# Mutating a minibinder against a FlgN family protein

The target, a FlgN family protein from Bacillaceae, has this sequence: MSIDHITVVLERLVQVHQSLLQLSLTKTELLKKGAIEEVQRILKNEQKHIQAIDKLEKERLKAVDQWAAKFGLTDDQKNVTTLLEKVEDDRERDQLEQVSTELAKVLVDLKAQENLNQELTEQSLQFVQMNLDLLSPTIEQVNYGNKRNQDDPQSKRSTFDSKA

The starting design, an 88-residue minibinder, reads: MSKILKKFLKILLKFLSKYLPESILKEIEKKFKEYGGSGNLFDILELNKDIIDYLKKENVPKEIIKEMKEALKKFVKEELEDILKNSI

Modelled complex:
Amino acid sequence: MSIDHITVVLERLVQVHQSLLQLSLTKTELLKKGAIEEVQRILKNEQKHIQAIDKLEKERLKAVDQWAAKFGLTDDQKNVTTLLEKVEDDRERDQLEQVSTELAKVLVDLKAQENLNQELTEQSLQFVQMNLDLLSPTIEQVNYGNKRNQDDPQSKRSTFDSKA
Amino acid sequence: MSKILKKFLKILLKFLSKYLPESILKEIEKKFKEYGGSGNLFDILELNKDIIDYLKKENVPKEIIKEMKEALKKFVKEELEDILKNSI
């Protein structure tokens, strides 16, 4: 009902999103290492954070509705800009503005980091497909000429026995 | 052995058991058990190279080796696509 309750819920949302950002940063390093099993564990932990965010978003909407009822606000007016205009206490308004700015920043950072993680995963897909098509990077780099000669290099011919 | 290496081994043995004797299958299992890597994508490619080299030494027909490589490609593609699908 008070603006302080809305501010507390927003602070909790910042904390959960900051935790998601840390998981996203860890996921980036795991993707660079090709540690896809560990990435899959990160994804499970992300689901727990998403559940917490869903619950906090419902709490935020309820707190905003209860506070806004005394001003007769329409659904279109139930936004941070309108809340900041209606809060008369300078300290409460500054706290609401600060936490709202923090939430917006972490959301931007999280989105950017997740876009990078998507790019790295797609690059890993391309890398594996290319290397399996060429046998493997190690085999292809060493045995490049042998592969080109034919589709059956091992059982049919000893044509290069003096060289192998 | 990591969960992803266990999945890879299971798929590989299910496929190769149709064509290859138990002695070869047991040697492949031994290579997986002795492999000291973490099971990341680079480890999977390295282990696949070792298995291909072994199968060539045992004169396994190239068509079987080719189908094995396609099965591995499908396996890794599915694992990475699952990551993309479940991204936040």

The site is mostly helical. Binder helices 3 and 4 lie along the target from Thr121 to Leu135, helix 1 meets target Ile36 and Glu37, and the binder's last residue reaches target Leu20 and Ile50. All structures and binding outcomes here are computed predictions, and none has been measured experimentally.

Mutations are always in the binder. Each mutant is compared with the parent sequence, meaning the best design so far.

## Lys56Arg, Lys62Glu and Leu84Gln

Neither lysine has a steady target contact, while Leu84, on helix 4, packs against target Gln118, Thr121 and Glu122. The predicted verdict is essentially unchanged binding, so the parent stays.

Arg56 grazes target Ser136, Glu62 finds no partner, and Gln84 keeps only target Thr121. Position 84 apparently tolerates a polar residue.

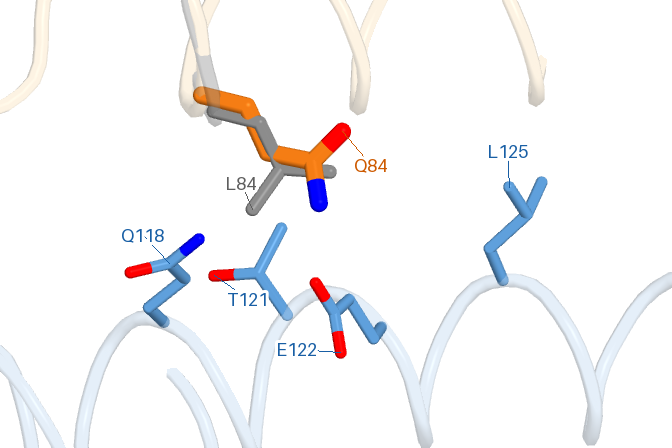
Leu84Gln beside target Gln118, Thr121 and Glu122, with the old side chain gray, the new one orange and target residues blue. Each close-up shows one of several predicted models, with close polar atoms joined by dashes; a bond that most other predictions lack is treated as absent in the text.

## Leu41Phe, Lys56Leu and Leu80Thr

Leu41, on helix 3, touches target Gly34, Ile36 and Val128. Leu80, on helix 4, touches target Thr121, Ser124 and Leu125, and Lys56 is free. Computed binding is weaker, and the mutant is dropped.

Leu56 reaches target Ile139, but Phe41 stops packing on target Gly34, despite keeping their backbone hydrogen bond, and Thr80 loses target Ser124. Poorer fit at either 41 or 80 could be responsible.

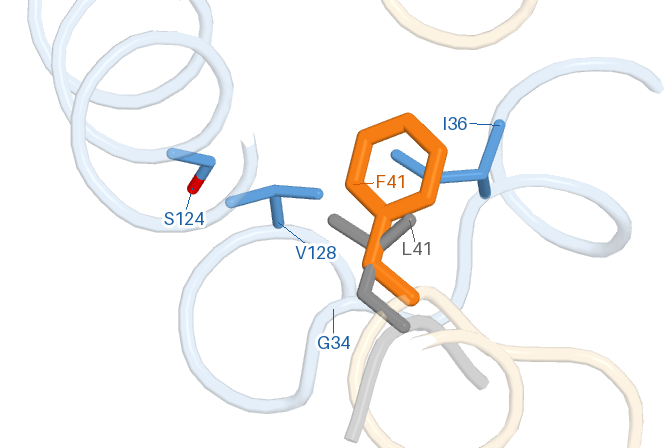
Leu41Phe near target Gly34, Ile36 and Val128.

## Ser2Asp, Lys77Gln and Ile88Thr

Ser2 brushes target Glu37, and Lys77 rests on target Leu125. The terminal Ile88 sits among target Leu20, Glu46, Ile50, Leu110 and Glu114. With these mutations, the binder is expected to bind far worse, and the parent is retained.

No reliable complex emerges, so new contacts cannot be read. Threonine puts a hydroxyl into a largely hydrophobic pocket and Asp2 brings like charges together, either of which might hurt.

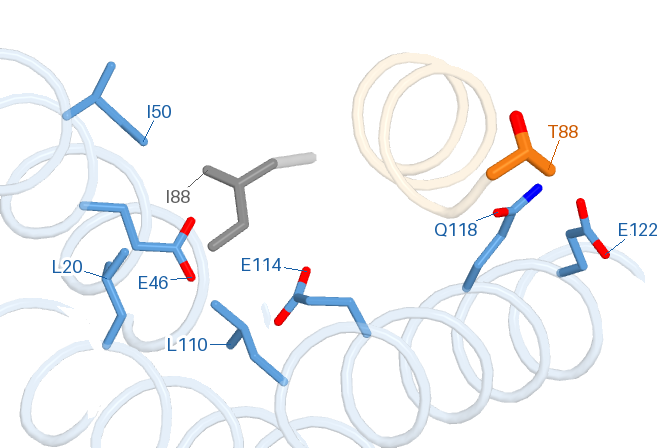
Ile88Thr, overlaid on the parent's pose, among target Leu20, Ile50 and Leu110.

## Tyr35His, Leu72Phe and Leu80Ile

Tyr35 is a loop residue with no steady partner. Leu72 touches target Leu132, and Leu80 covers target Thr121, Ser124 and Leu125. Predicted binding comes out about the same, so nothing is carried forward.

His35 remains free, Phe72 keeps target Leu132, and Ile80 holds target Ser124 and Leu125 but not Thr121. Both helix 4 positions seem to accept these hydrophobic replacements.

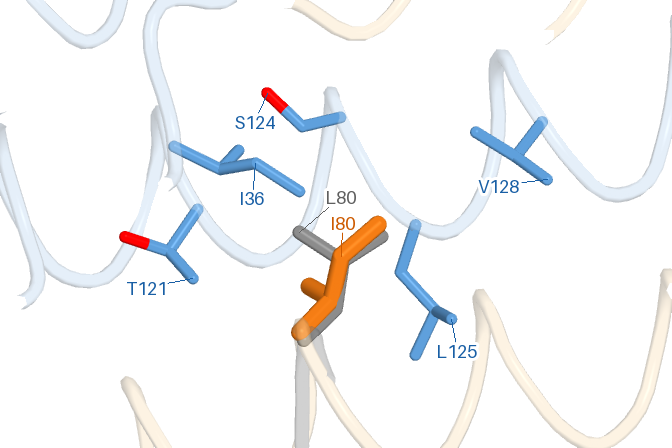
Leu80Ile near target Thr121, Ser124 and Leu125.

## Ile65Met

Ile65, on helix 4, makes no lasting contact with the target. The computed verdict is little change in binding, and the parent stays.

The binder shifts, Met65 reaches target Pro137, and binder Lys49 and Lys69 pick up target Leu135 and Leu132, respectively. Extra contacts alone evidently need not improve a design.

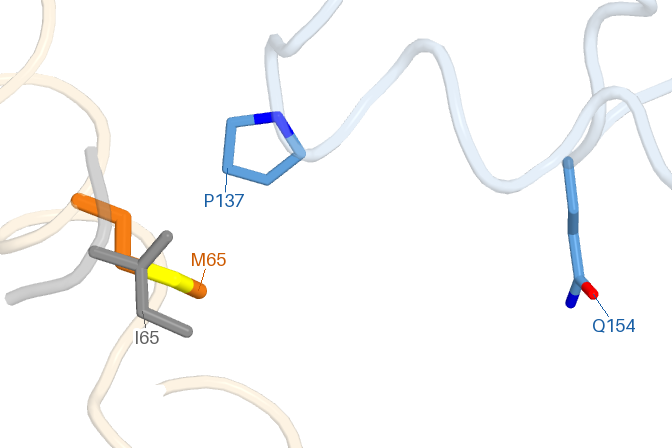
Ile65Met with target Pro137 and Gln154.

## Lys77Phe, Leu80Tyr and Leu84His

These helix 4 residues follow the target helix: Lys77 at Leu125, Leu80 at Thr121, Ser124 and Leu125, and Leu84 at Gln118, Thr121 and Glu122. The prediction is weaker binding, so the mutant is set aside.

Phe77 keeps its partner, Tyr80 adds target Ile36 and a hydrogen bond to target Ser124, and His84 retains only target Thr121. Meanwhile, binder Leu41 loses packing on target Gly34 and Val128, and binder Leu45 loses target Phe127. The bulky rings may disturb the seating of neighboring helix 3.

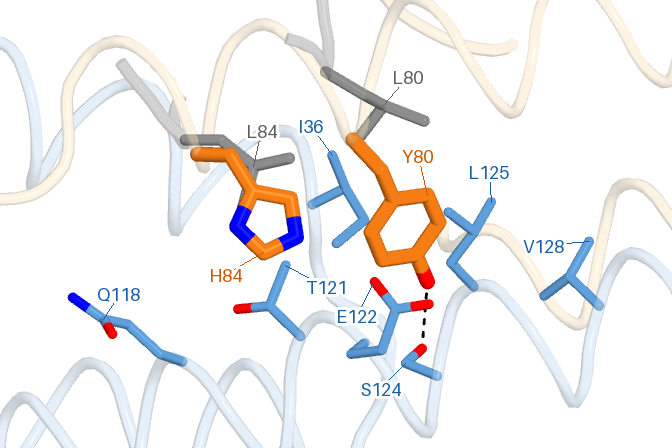
Leu80Tyr and Leu84His near target Ile36, Thr121, Glu122 and Ser124.

## Lys49Val, Lys62Arg and Ile88Thr

Lys49 and Lys62 lack steady contacts, whereas Ile88 occupies the pocket around target Leu20, Ile50 and Leu110. This binder should bind far worse, according to the prediction, and is discarded.

It cannot be placed with confidence. Ile88Thr has now accompanied two such results with different companions, making a polar group in this pocket the leading suspect, though it is not tested alone.

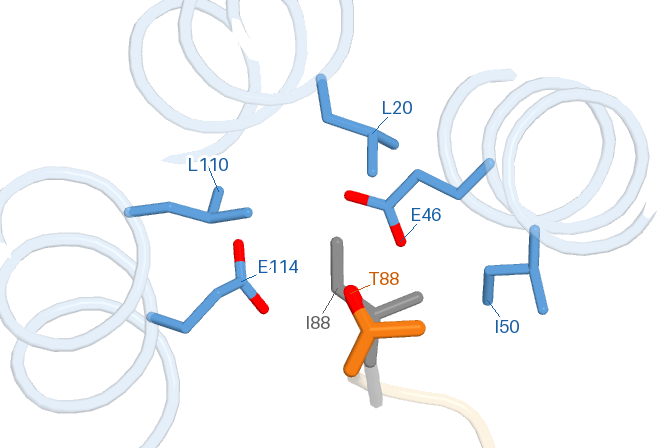
Ile88Thr with target Leu20, Ile50 and Leu110.

## Leu84Lys

Leu84 lies against target Gln118, Thr121 and Glu122, an entirely polar trio. Predicted binding after the mutation is improved, and this mutant becomes the parent sequence.

Lys84 still packs on target Thr121, and adds a salt bridge to target Glu122 and a backbone hydrogen bond with target Gln118. Lysine probably suits the spot because its hydrocarbon stem packs while its tip complements the acid. The glutamine and histidine tried earlier form no such bridge.

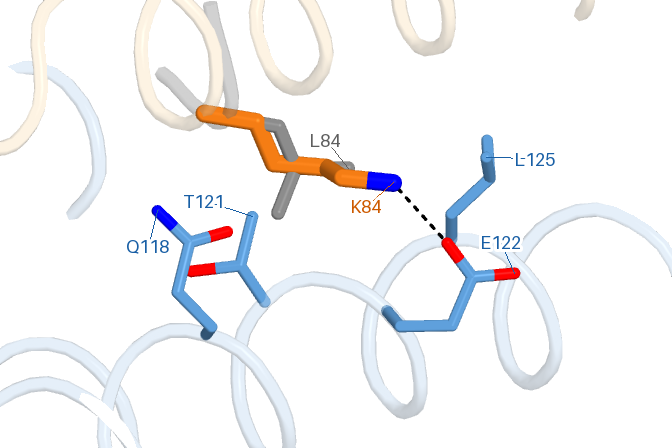
Leu84Lys beside target Gln118, Thr121 and Glu122.

## Ile4Val, Leu80Ile and Ile83Arg

Ile4, on helix 1, packs on target Ile36 and has a backbone hydrogen bond with target Glu37. Leu80 lies by target Ser124 and Leu125, and Ile83 nestles among target Ile36, Val39, Gln40 and Leu43. The predicted verdict is greatly reduced binding, so the parent stands.

No dependable binding mode is found. Leu80Ile was tolerated earlier and Ile4Val is conservative, so suspicion falls on the charged arginine in a hydrophobic patch.

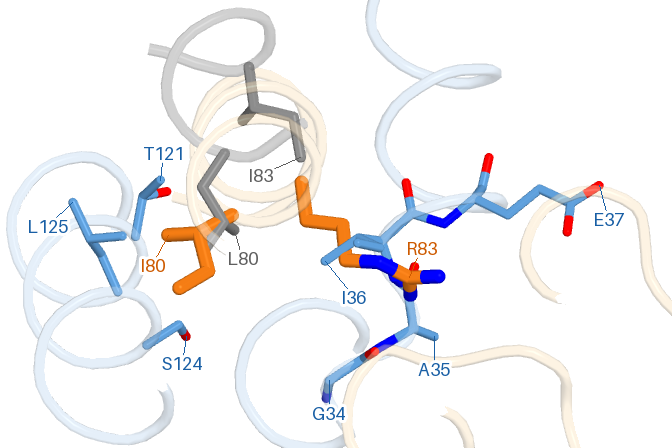
Ile83Arg and Leu80Ile, overlaid on the parent's pose, near target Ile36, Thr121 and Leu125.

## Ile83Lys

Ile83, late in helix 4, packs against target Ile36, Val39, Gln40, Leu43 and Thr121. Computed binding is far weaker, and the mutation is not kept.

Lys83 holds no steady contact. The binder shifts, and its Asn40, Phe42 and Leu45 lose target Gly34, Lys33 and Leu132, respectively. Burying a charge is costly, which likely explains why lysine fails here although it helps one position along.

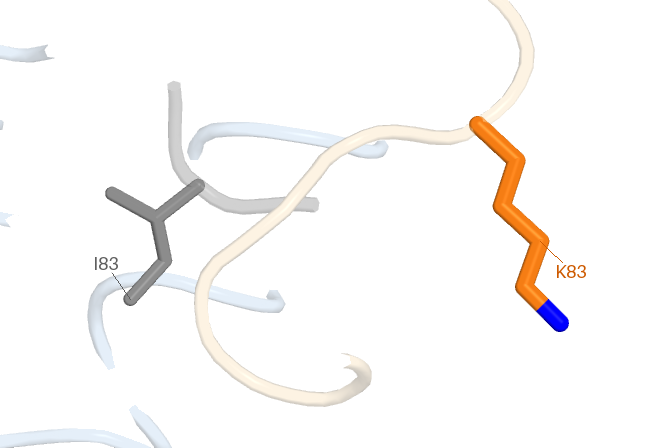
Ile83Lys, with the old binder overlaid on the new pose and no target residue near enough to draw.

## Lys56Ile, Ile65Met and Ile88Val

Lys56 just brushes target Pro137, Ile65 is free, and Ile88 fills the terminal pocket. With these mutations, the binder is expected to bind better, and all three enter the parent sequence.

Ile56 has no steady partner, Met65 grazes target Ile139, and Val88 keeps the pocket contacts except target Leu110. Binder Lys69 gains packing on target Leu132, a salt bridge to Asp133 and a hydrogen bond to Ser136. The credit cannot be assigned, although Ile65Met alone was neutral earlier. Valine is about threonine's size, which suggests that polarity was the earlier problem at 88.

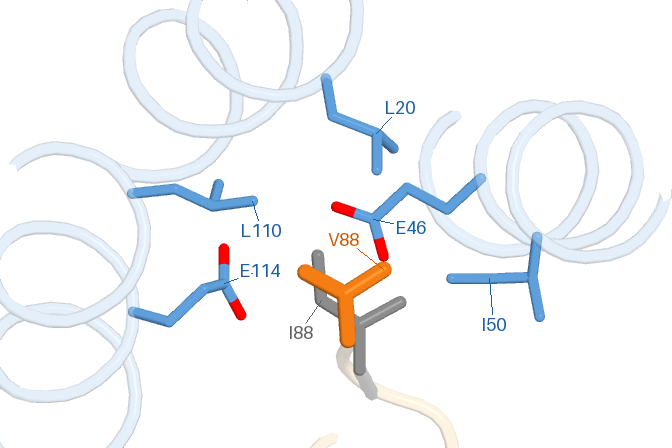
Ile88Val among target Leu20, Glu46, Ile50 and Leu110.

## Asp50Glu, Pro61Lys and Asn86Asp

Asp50, on helix 3, and Pro61, in the following loop, have no steady contacts. Asn86 lightly touches target Leu43, Glu46 and Gln47. Predicted binding falls sharply, and the parent is retained.

No trustworthy complex is obtained, and the old contacts explain little. Asp86 might repel target Glu46, or losing the proline might loosen the binder's loop.

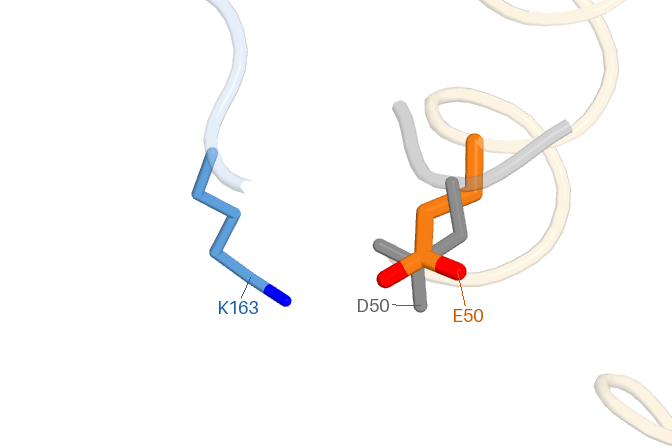
Asp50Glu, overlaid on the parent's pose, with target Lys163.

## Asp50Leu, Ser87Val and Val88Ser

Asp50 is free, Ser87 hydrogen-bonds to target Lys27, and Val88 touches target Leu20, Glu46, Ile50 and Glu114. The computed verdict is much weaker binding, so this mutant is dropped.

Leu50 finds no partner, Val87 trades the hydrogen bond for packing on target Glu114, and Ser88 loses all steady contact. This again fits a need for a hydrophobic residue at 88, though the lost hydrogen bond may contribute.

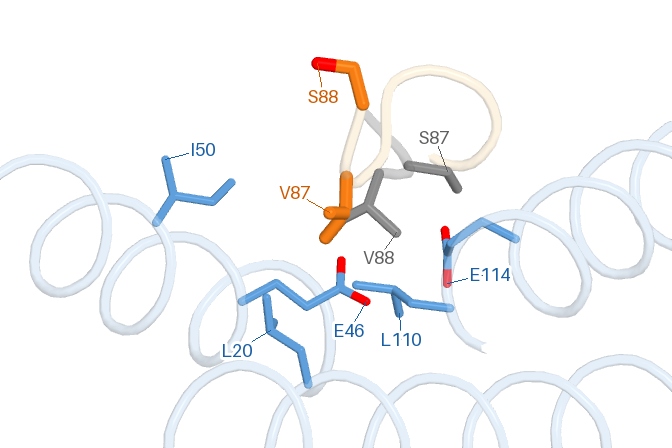
Ser87Val and Val88Ser, with the old binder overlaid on the new pose, near target Leu20, Ile50 and Glu114.

## Lys69Val, Val76Leu and Lys77Glu

On helix 4, Lys69 engages target Leu132, Asp133 and Ser136, Val76 touches target Val128, and Lys77 rests on target Leu125. Computed binding is tighter, and this mutant becomes the parent sequence.

Val69 gives up the polar bonds but packs on target Leu132 and Leu135. Leu76 keeps target Val128, and Glu77 adds a hydrogen bond to target Gln129. Farther away, binder Asn59 reaches target Phe160 and binder Lys62 bonds to the backbone of target Glu140. Better hydrophobic coverage plausibly outweighs the lost salt bridge, but no mutation is isolated.

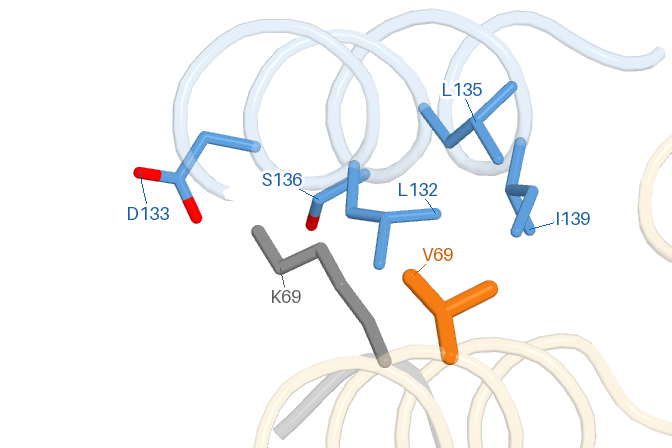
Lys69Val near target Leu132, Asp133, Leu135 and Ser136.

## Leu45Lys, Glu79Asp and Leu80Gly

Leu45, on helix 3, packs against target Phe127, Asn131 and Leu132. Glu79 hydrogen-bonds to target Gln40, and Leu80 covers target Thr121, Ser124 and Leu125. This binder is predicted to bind far worse and is not kept.

Its position on the target is unresolved. Lysine brings charge to a hydrophobic surface, aspartate shortens the reach, and glycine removes packing and tends to destabilize helices. Any of these could matter.

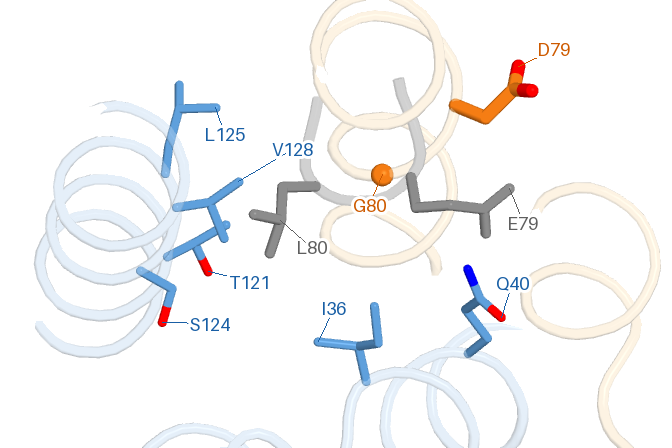
Leu80Gly and Glu79Asp, overlaid on the parent's pose, near target Gln40, Thr121 and Leu125.

## Leu72Tyr

Leu72, in the middle of helix 4, packs against target Leu132. Predicted binding after the mutation is reduced, so leucine stays.

Tyr72 only skims target Leu132, and binder Asn59 loses target Phe160. Because phenylalanine was tolerated here, albeit with other mutations on an earlier parent, the hydroxyl is a likelier problem than the ring.

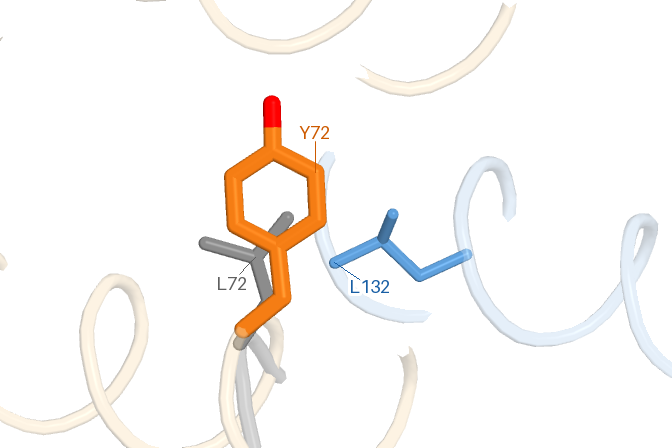
Leu72Tyr beside target Leu132.

## Ser2Val, Asn48Ala and Glu81Lys

Ser2 now hydrogen-bonds to target Glu37. Asn48 grazes target Leu132 and Leu135, and Glu81 grazes target Leu125. The predicted verdict is reduced binding, and the parent stays.

Val2 loses the hydrogen bond, Ala48 has no steady contact, and Lys81 still only brushes its partner. Binder Lys84 also loses its backbone hydrogen bond with target Gln118. Several small losses may be adding up.

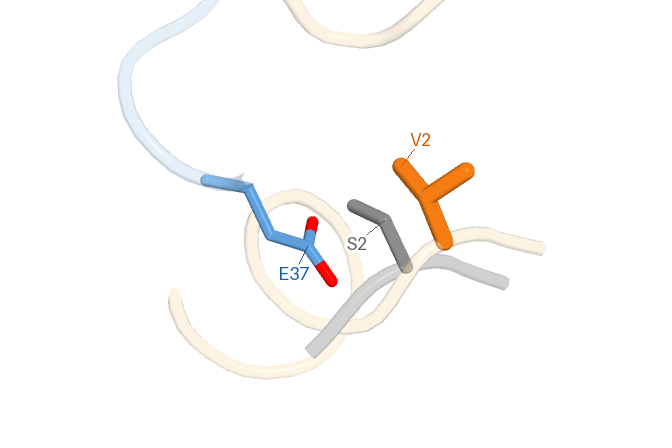
Ser2Val beside target Glu37.

## The resulting design

The best design overall carries Lys56Ile, Ile65Met, Lys69Val, Val76Leu, Lys77Glu, Leu84Lys and Ile88Val: MSKILKKFLKILLKFLSKYLPESILKEIEKKFKEYGGSGNLFDILELNKDIIDYLIKENVPKEIMKEMVEALKKFLEEELEDIKKNSV

It is predicted to bind far better than the starting design, with a confidently modelled interface. That interface extends to target Ile139, Glu140, Val142, Tyr144 and Phe160, which are met by binder residues between Ile52 and Lys66.

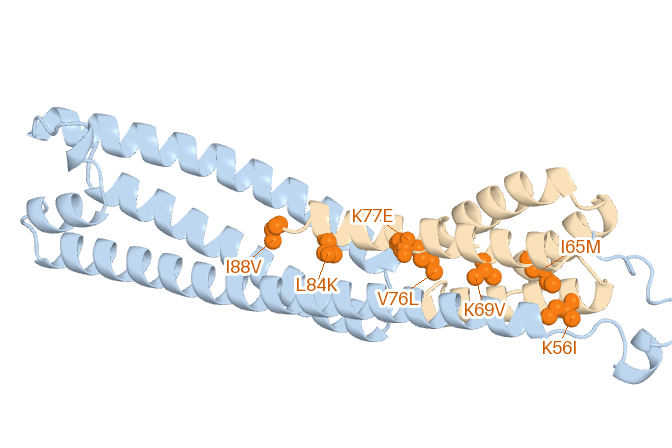
The whole final complex, with the target pale blue, the binder pale orange and side chains that differ from the start as orange spheres.

## What this target wants from a binder

The predictions favor hydrophobic side chains at two anchors: binder position 83, against target Ile36, Val39 and Leu43, and position 88, where isoleucine or valine meets target Ile50. They also favor aliphatic residues at binder positions 41, 45, 69, 72, 76 and 80, covering the target helix from Thr121 to Leu135, although most of these are tested only in combination.

Polar residues are favored where they have a partner. The clearest case is binder Lys84 with target Glu122. The best design also pairs binder Lys73, Glu77, Glu79 and Ser2 with target Asp133, Gln129, Gln40 and Glu37, respectively.

The predictions argue against a positive charge at binder position 83 and tyrosine at 72. With less certainty, they also disfavor serine or threonine at 88, glycine or threonine at 80, lysine at 45, and several bulky rings together along helix 4.